# An antibody Fv against CutA, one variant at a time

## The starting design

The target was CutA, the cation tolerance protein, from an unclassified Candidatus Omnitrophota bacterium. The binder was an antibody Fv, a VH paired with a VL. Every structure and every verdict on binding below was computed; none was measured, and whether any of these designs really binds is unknown.

Target sequence: MQGVVVLTTAPDLKSANAIAKSLVTQKLAACVSVRSGFVSTYSWKGKIEKSNETVLLIKTLKKKFQGVKKAIRAMHPYELPEIIALPMVEVSKEYLSWMAEAVG

Starting binder: VH: QVQLQESGPGLVKPSETLSLTCTVSGYTISNNSIFGWIRQPPGKGLEWIGSILGPFYSYYNPSLKTRVTISVDTSKNQFSLKLSSVTAADTAVYYCARQRRPKPIGGGKADSALDIWGQGTMVTVSS VL: QSALTQPPSASGSPGQSVTISCTGTSSDIENSNYVSWYQQHPGKAPKLMIYEDDERESGVPDRFSGSKSGNTASLTVSGLQAEDEADYYCSSNEKVMQLVFGGGTKLTVL

The predicted pose of the binder on its target:
């Protein structure tokens, strides 16, 4: 049983909170932490661009990733949202058990 | 191909609710589709009323926010506008439109172009 | 917040070039927010001409071009033709999902 943190970004709190609520309600995530105030800098069509973003930290199990990805794509305002899973290389046994029960 | 058509009453009495429907053909309204309503008073400019992403959430022009509701009926492939407590100032041509989703390379830059428009329907608010 | 400001009118003779400006505050155009341009003939729905500041929509003649510098976007119509006589609107975002239009510019072909 492996925990992951799935990262995605959204343009605002309205969309981020809607996604977070949907993921928890569907038992696809144990917890979603949302933080606005990020600035993304990237290259696009030969220009350096910046945008303000809201980040979602989605705590769940690896086996839930495909369901999380599908749910995010269904309601995400971006055409190609970033959706990245990071493995929990170390996690407390109690927290992992709680996550498993929450998405069970 | 993709077509949008506004429908609803052309005359609404003051203080009542303006109610319009946009029927989408050649394109299936999906969970992540974005559609908007725009109005134009006679001889005046364009005003964005609001947009909706699937059946999930809406964004509204702050000046209209307290009076406007936009909803989607995916089973009928339609979305709707309700504007409450209308006055003569709400007399306008009302357009529905498809809104492009922001392009999300790394961080999502705002690109909310309205690439497909309905033909518009005139709504007059009069006693 | 400030609306996008366009000149109320512009004019040119056939074959000339005309530039229509669209100026906002940094919060309206936010350095990185894209500007779109729409053409509207009398009695017709607006038509998307330019998106992403300078990209032409499919089917739009290459004599229409967009640019942006600082908080000002520009639509340039070169080789003016009688059919270009229309109202032109810019739009951008105050927030990613919250649109704003300029007041419109009536282009007259003399």
């Amino acid at each position: 049983m492996q925990g992951v943190v799935v990262l995605t970004t959204a343009p605002d709190l309205k969309s981020a909170n809607a996604i977070a609520k949907s993921l928890v309600t569907q038992k696809l995530a144990a917890c979603v932490s949302v933080r606005s105030g990020f600035v993304s800098t990237y290259s696009w069509k030969g220009k350096i661009e910046k945008s303000n973003e809201t980040v979602l930290l989605i705590k769940t199990l690896k086996k839930k990733f495909q369901g999380v990805k599908k749910a995010i794509r269904a309601m995400h305002p971006y055409e190609l949202p970033e959706i990245i899973a990071l493995p929990m290389v170390e996690v407390s046994k109690e927290y992992l058990s709680w996550m498993a029960e929450a998405v069970g | 191909q993709v077509q949008l058509q506004e429908s609803g009453p052309g005359l609404v009495k003051p203080s009542e609710t303006l109610s319009l429907t946009c029927t989408v053909s050649g394109y299936t309204i999906s969970n992540n589709s974005i559609f908007g309503w725009i109005r134009q008073p006679p001889g005046k400019g364009l005003e964005w009323i609001g947009s909706i992403l699937g059946p999930f959430y809406s964004y509204y022009n702050p000046s209209l926010k307290t009076r406007v509701t936009i909803s989607v009926d995916t089973s009928k492939n339609q979305f709707s506008l309700k504007l409450s407590s209308v006055t003569a100032a709400d007399t306008a041509v009302y357009y529905c439109a498809r809104q492009r989703r922001p392009k999300p390379i790394g961080g999502g830059k705002a690109d909310s172009a309205l690439d497909i428009w309905g033909q518009g329907t005139m709504v007059t608010v009069s006693s | 917040q400030s609306a996008l400001t366009q000149p109320p009118s512009a004019s040119g003779s056939p074959g000339q070039s005309v530039t229509i400006s669209c100026t906002g505050t940094s919060s309206d155009i936010e350095n990185s927010n894209y500007v779109s341009w729409y053409q509207q003939h009398p009695g017709k729905a607006p038509k998307l001409m330019i998106y992403e500041d300078d990209e032409r929509e499919s089917g739009v003649p290459d004599r229409f071009s967009g640019s942006k510098s600082g908080n000002t976007a520009s639509l340039t119509v070169s080789g003016l033709q009688a059919e270009d006589e229309a109202d032109y609107y810019c739009s951008s975002n105050e927030k990613v999902m919250q649109l704003v239009f300029g007041g419109g510019t009536k282009l007259t072909v003399l």

Residues are numbered sequentially along each chain, not by an antibody scheme.

In the starting model, VH covered most of the site. Y57 lay against target K14, S15 and A18, and its side chain hydrogen-bonded to the backbone of M75. Y59 contacted D12 and K14. The third VH loop ran along Y78, E79 and L80 towards W44, with R101 near its start and K109 in a salt bridge with target E49. VL contributed E52 and E55, both paired with target K45.

Each variant below was built on the current lead, the best design so far.

## 1. VH Y57A, P102G and I105V

The variant with VH Y57A, P102G and I105V binds the target worse, probably, so the starting design stayed the current lead. A57 kept only K14 of the old tyrosine contacts. G102 still hydrogen-bonded through its backbone but no longer packed against target Y78, while V105 stayed on W44. The likeliest loss is the large aromatic side chain at 57, though the three mutations were not separated.

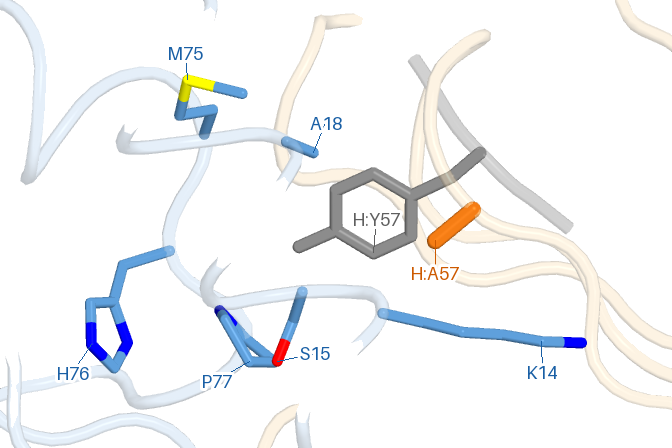
Close-up of VH Y57A, with the old side chain gray, the new one orange and target residues including K14, S15, A18 and M75 blue. Dashes in these pictures mark polar contacts in a single prediction; the text goes by what most predictions agree on, which may be fewer bonds.

## 2. VH N31D, Y57N and G108D

Against the target, the form with VH N31D, Y57N and G108D is predicted to perform much worse than the current lead, which was kept. N31 had packed on target A74, Y57 had held its K14 and M75 contacts, and G108 had only grazed S51, E53 and Y78. The new model was too uncertain to show replacement contacts. Asparagine is smaller than tyrosine and has no ring, which may have cost packing at 57.

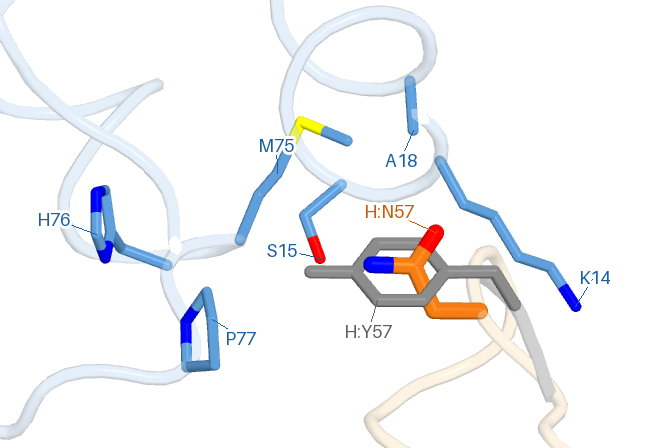
Close-up of VH Y57N, with target residues including K14, S15, A18 and M75.

## 3. VH Y59N and I105M, VL S32A

Honestly, the mutant with VH Y59N, VH I105M and VL S32A looks, by prediction, like a large step backward, and the lead did not change. Y59 had hydrogen-bonded to target D12 and packed on D12 and K14; I105 had sat on W44; VL S32 had made only slight contact with E49. No reliable arrangement emerged for the new residues. Losing the tyrosine ring at 59 is a plausible cause, but not an isolated one.

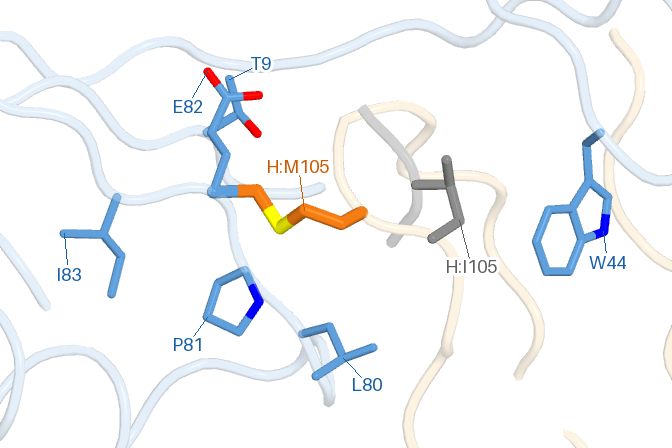
Close-up of VH I105M, with target residues including W44, L80 and P81.

## 4. VH Y57I and K109R, VL E55W

Under VH Y57I, VH K109R and VL E55W, predicted affinity for the target goes down sharply, so the lead stood. Before the change, Y57 bridged K14 and M75, K109 paired with target E49, and VL E55 paired with K45. The variant's own contacts could not be read with confidence. K109R kept its positive charge, whereas E55W gave up a negative charge facing K45, which may have hurt.

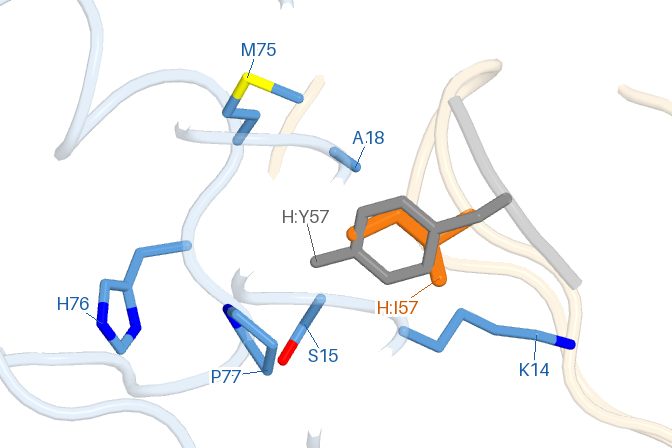
Close-up of VH Y57I, with target residues including K14, S15, A18 and M75.

## 5. VH S58D, VL S32D and E52Y

The variant with VH S58D, VL S32D and VL E52Y binds the target worse, probably, and was not carried forward. D58 kept the backbone hydrogen bond to target K14 and added a salt bridge with it. In VL, however, D32 came close to E49, another negative charge, and Y52 lost the salt bridge with K45. The gain at 58 presumably did not repay the charge problems in VL.

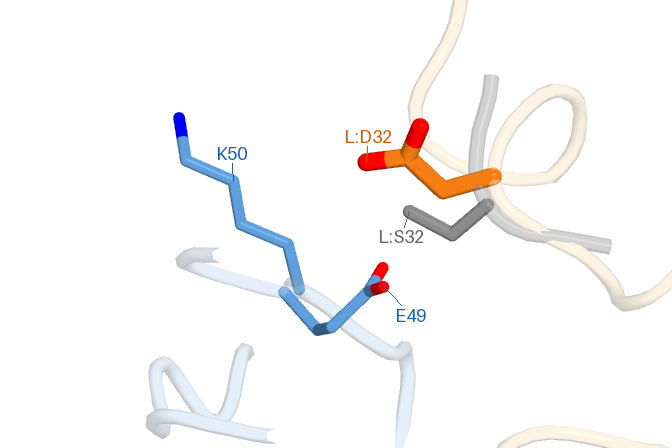
Close-up of VL S32D, with target residues E49 and K50.

## 6. VH I34P and Y59T

Against the target, the form with VH I34P and Y59T is expected to perform much worse than the current lead, which remained in place. I34 had made only slight contact with target P77, while Y59 held D12 and K14. The prediction gave no dependable picture of either new residue. Threonine is too small to replace the tyrosine's packing, a likely part of the loss.

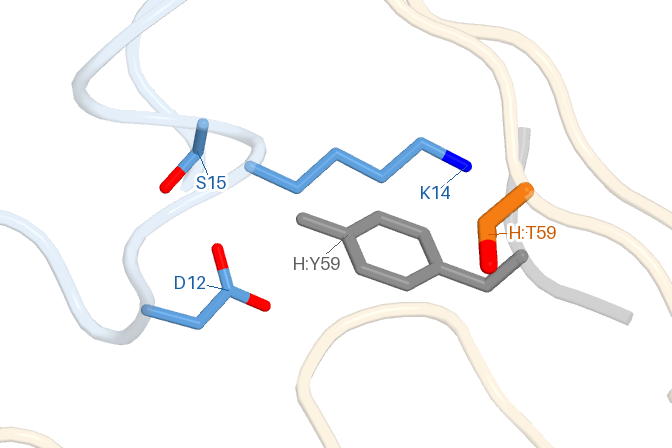
Close-up of VH Y59T, with target residues D12, K14 and S15.

## 7. VH Y57H, R101I and G107L

Honestly, the mutant with VH Y57H, R101I and G107L looks, as modelled, like a big step backward, and the lead was unchanged. Y57 had its usual contacts; R101 had reached the backbone of target Y78 and packed on E79; G107 had hydrogen-bonded through its own backbone to S51 and Y78. What replaced these contacts is unclear. Isoleucine at 101 cannot make a side-chain hydrogen bond, which may have contributed.

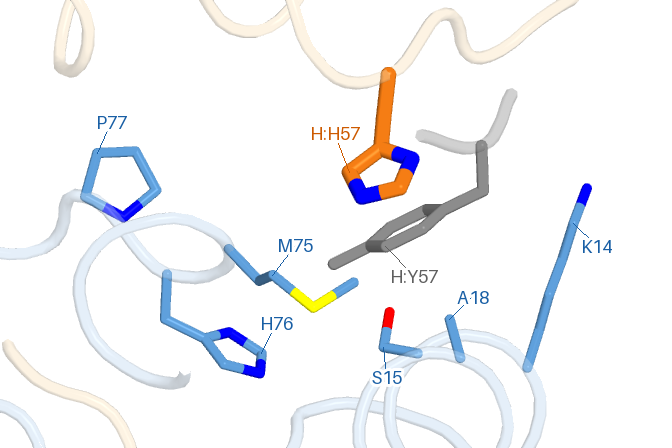
Close-up of VH Y57H, with target residues including K14, S15, A18 and M75.

## 8. VH N31D, F56Y and I105P

Under VH N31D, F56Y and I105P, predicted affinity for the target goes up, so all three mutations entered the current lead. D31 lost the steady contact with target A74, but Y56 packed on both A74 and M75, where F56 had reached only M75. P105 touched W44 and L80, and neighbouring P104 shifted onto Y42 and W44. Broader nonpolar contact around W44 is a reasonable explanation, though the three were tested together.

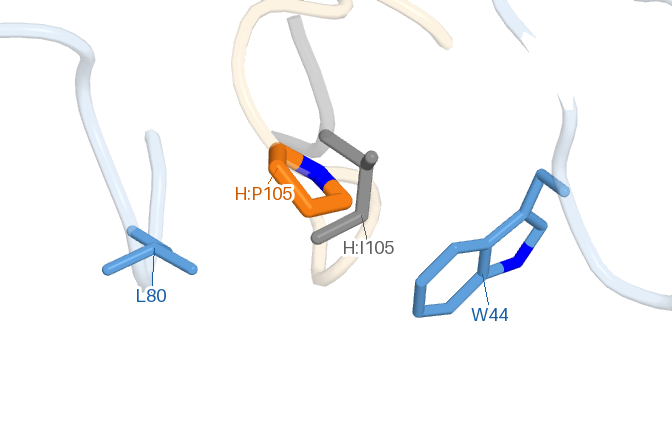
Close-up of VH I105P, with target residues W44 and L80.

## 9. VH Y59D, R101Y and P105G

The variant with VH Y59D, R101Y and P105G binds the target much worse, probably, and the new lead was kept. In that lead, R101 hydrogen-bonded to the backbone of target H76 and Y78 and packed on P77, Y78 and E79, while P105 covered W44 and L80. The variant's binding arrangement was unresolved. Glycine at 105 has no side chain to cover W44, one probable loss among three.

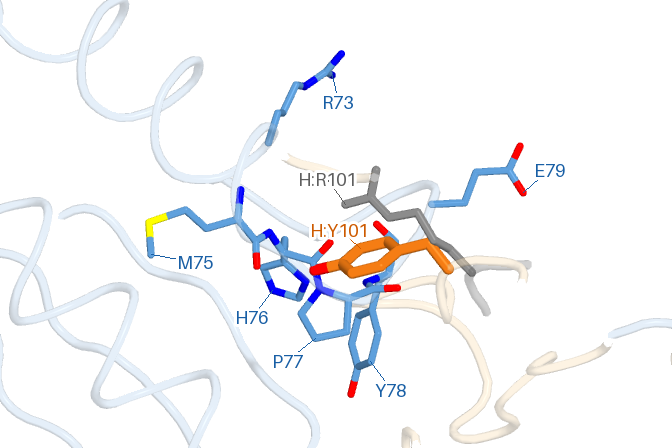
Close-up of VH R101Y, the variant laid onto the earlier design's pose, with target residues including H76, P77, Y78 and E79.

## 10. VH Y57R, Y59W and R101F

Against the target, the form with VH Y57R, Y59W and R101F is predicted to perform much worse than the current lead, which stayed. All three positions had been well used: 57 on K14 and M75, 59 on D12 and K14, 101 along H76 to E79. No trustworthy new contacts were available. Arginine at 57 would bring a positive charge towards target K14, which probably disfavors binding.

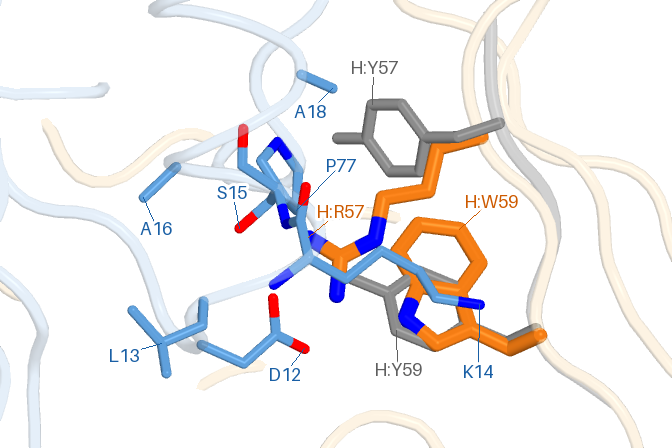
Close-up of VH Y57R and Y59W, the variant laid onto the earlier design's pose, with target residues including D12, K14 and S15.

## 11. VH R101K, P104Q and G106H

Honestly, the mutant with VH R101K, P104Q and G106H looks, by prediction, like an improvement, and all three mutations joined the current lead. K101 kept the side-chain hydrogen bond to the backbone of target H76, and Q104 still packed on Y42 and W44. H106 hydrogen-bonded to T9 and E53 and packed on S40, Y42, E53 and E82, where G106 had barely made contact. The K109 salt bridge with E49 disappeared. H106's new contacts probably outweighed that loss.

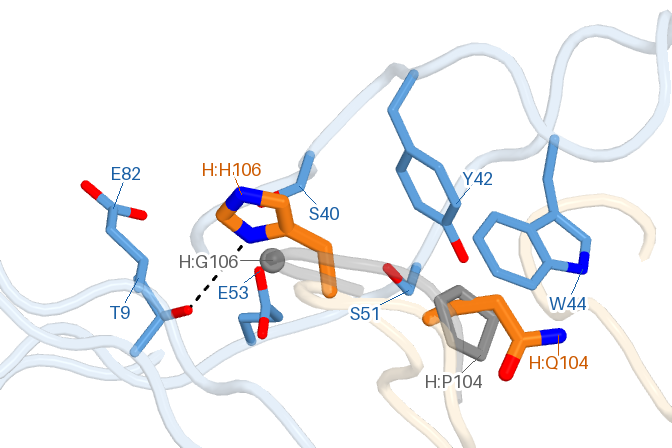
Close-up of VH G106H and P104Q, with target residues including T9, Y42, W44 and E53.

## 12. VH K103R, VL S32N

Under VH K103R and VL S32N, predicted affinity for the target goes up, and both mutations were carried forward. R103 packed on target W44 just as K103 had, and VL N32 made only slight contact with Y42, E49, K50 and S51. Two VH contacts with A74, from D31 and N32, were lost. These contacts do not explain the gain.

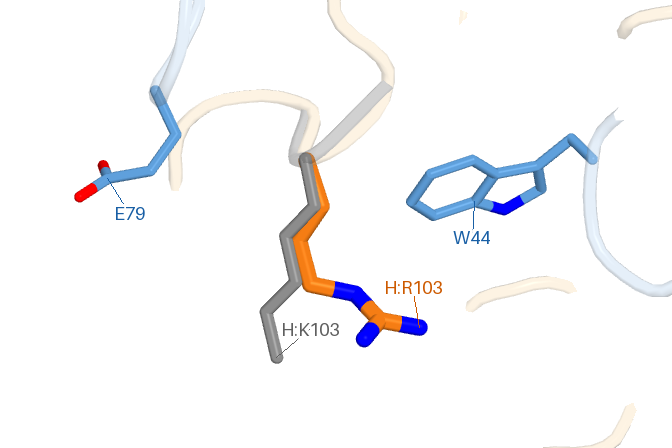
Close-up of VH K103R, with target residues W44 and E79.

## 13. VH K101M and G108R, VL N31E

The variant with VH K101M, VH G108R and VL N31E binds the target much worse, probably, so the lead held. M101 kept its packing but lost the hydrogen bond to H76, and R108 lost a backbone hydrogen bond to Y78. VL N31 had hydrogen-bonded to the backbone of I48 and K50 and packed on E49; E31 held none of these. Repulsion between E31 and target E49 is one possible reason.

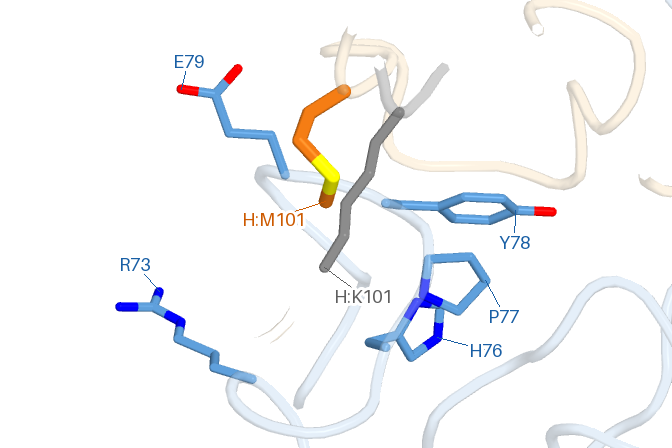
Close-up of VH K101M, with target residues including H76, P77, Y78 and E79.

## 14. VH G54N, VL E30G and N31R

Against the target, the form with VH G54N, VL E30G and VL N31R is expected to perform much worse than the current lead, which was retained. Position 54 had no steady contact before or after. VL E30 had packed on target S51 and N52 and hydrogen-bonded to N52; G30 did neither, and R31 only brushed N52. Losing these polar VL contacts likely mattered.

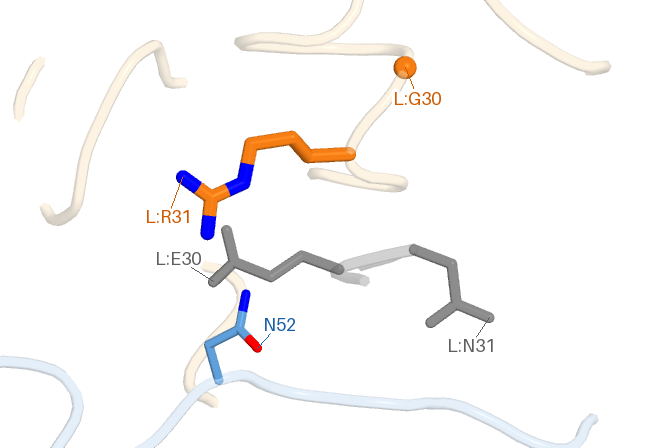
Close-up of VL N31R and E30G, the old binder laid onto the new pose, with target residue N52.

## 15. VH Y57V, VL D54T

Honestly, the mutant with VH Y57V and VL D54T looks, as computed, like a large step backward, and neither mutation was kept. V57 touched K14 but lost S15, A18 and the hydrogen bond to M75. VL T54 lost D54's salt bridge with target K45, and VH R103 now sat near that same lysine. Both the smaller side chain and the missing negative charge could have contributed.

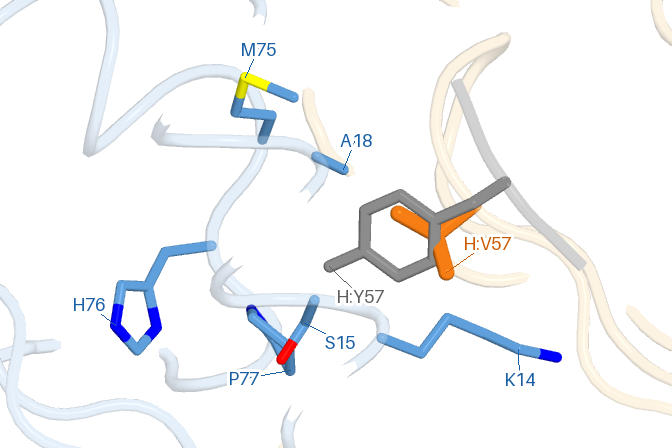
Close-up of VH Y57V, with target residues including K14, S15, A18 and M75.

## 16. VH R103E, VL Y34F

Under VH R103E and VL Y34F, predicted affinity for the target goes down, and the lead was unchanged. E103 made only glancing contact with W44, E79 and L80. F34 lost the hydrogen bond and packing that VL Y34 had with target E49; phenylalanine lacks the hydroxyl needed for that hydrogen bond, a likely part of the cost.

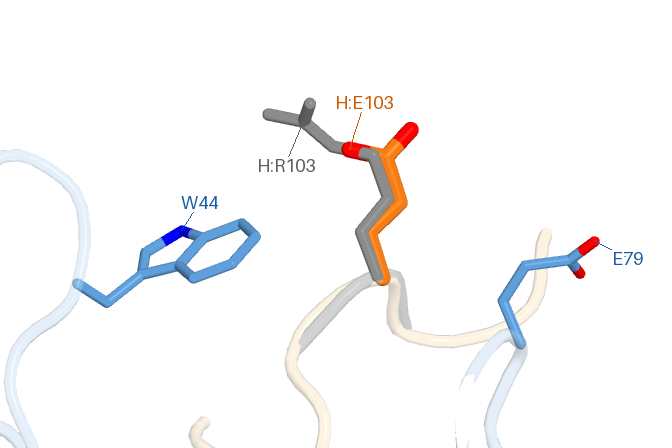
Close-up of VH R103E, with target residues W44 and E79.

## The final design

The best design was the lead from variant 12, carrying VH N31D, F56Y, R101K, K103R, P104Q, I105P and G106H, plus VL S32N. It is predicted to bind far better than the starting design, with a confidently modelled interface.

Final binder: VH: QVQLQESGPGLVKPSETLSLTCTVSGYTISDNSIFGWIRQPPGKGLEWIGSILGPYYSYYNPSLKTRVTISVDTSKNQFSLKLSSVTAADTAVYYCARQRKPRQPHGGKADSALDIWGQGTMVTVSS VL: QSALTQPPSASGSPGQSVTISCTGTSSDIENNNYVSWYQQHPGKAPKLMIYEDDERESGVPDRFSGSKSGNTASLTVSGLQAEDEADYYCSSNEKVMQLVFGGGTKLTVL

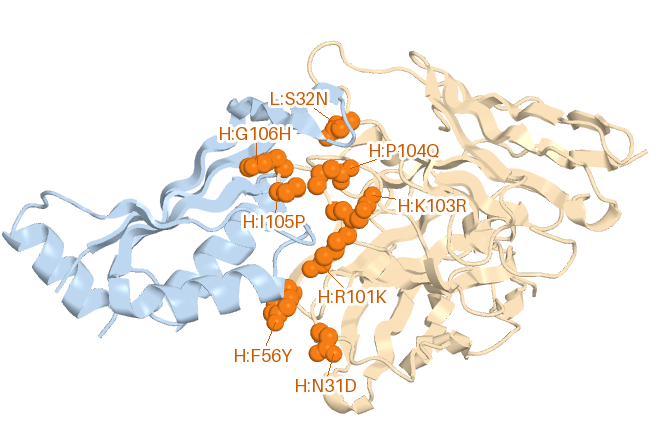
The whole final complex, with the target pale blue, the binder pale orange and the side chains that differ from the start shown as orange spheres.

## What this target wants from a binder

The predictions favor tyrosine at VH 57 and 59. Alanine, asparagine, isoleucine, histidine, arginine and valine at 57, and asparagine, threonine, aspartate and tryptophan at 59, all appeared in losing variants, though always alongside other mutations.

In the third VH loop, they favor a long, positively charged residue at 101, a side chain that covers W44 at 105, where proline sits in the best design, and a polar, contact-rich one such as histidine at 106. Glycine at 108 is the safer choice, since both replacements came in much weaker variants.

In VL, they favor acidic residues at 52, 54 and 55 facing target K45, with E30, N31 and Y34 kept for their polar contacts around I48 to N52. What to avoid is extra positive charge near K14 or K45, extra negative charge near E49, and small side chains where tyrosine does the packing. Because mutations were tested in groups, these remain leanings rather than proven rules.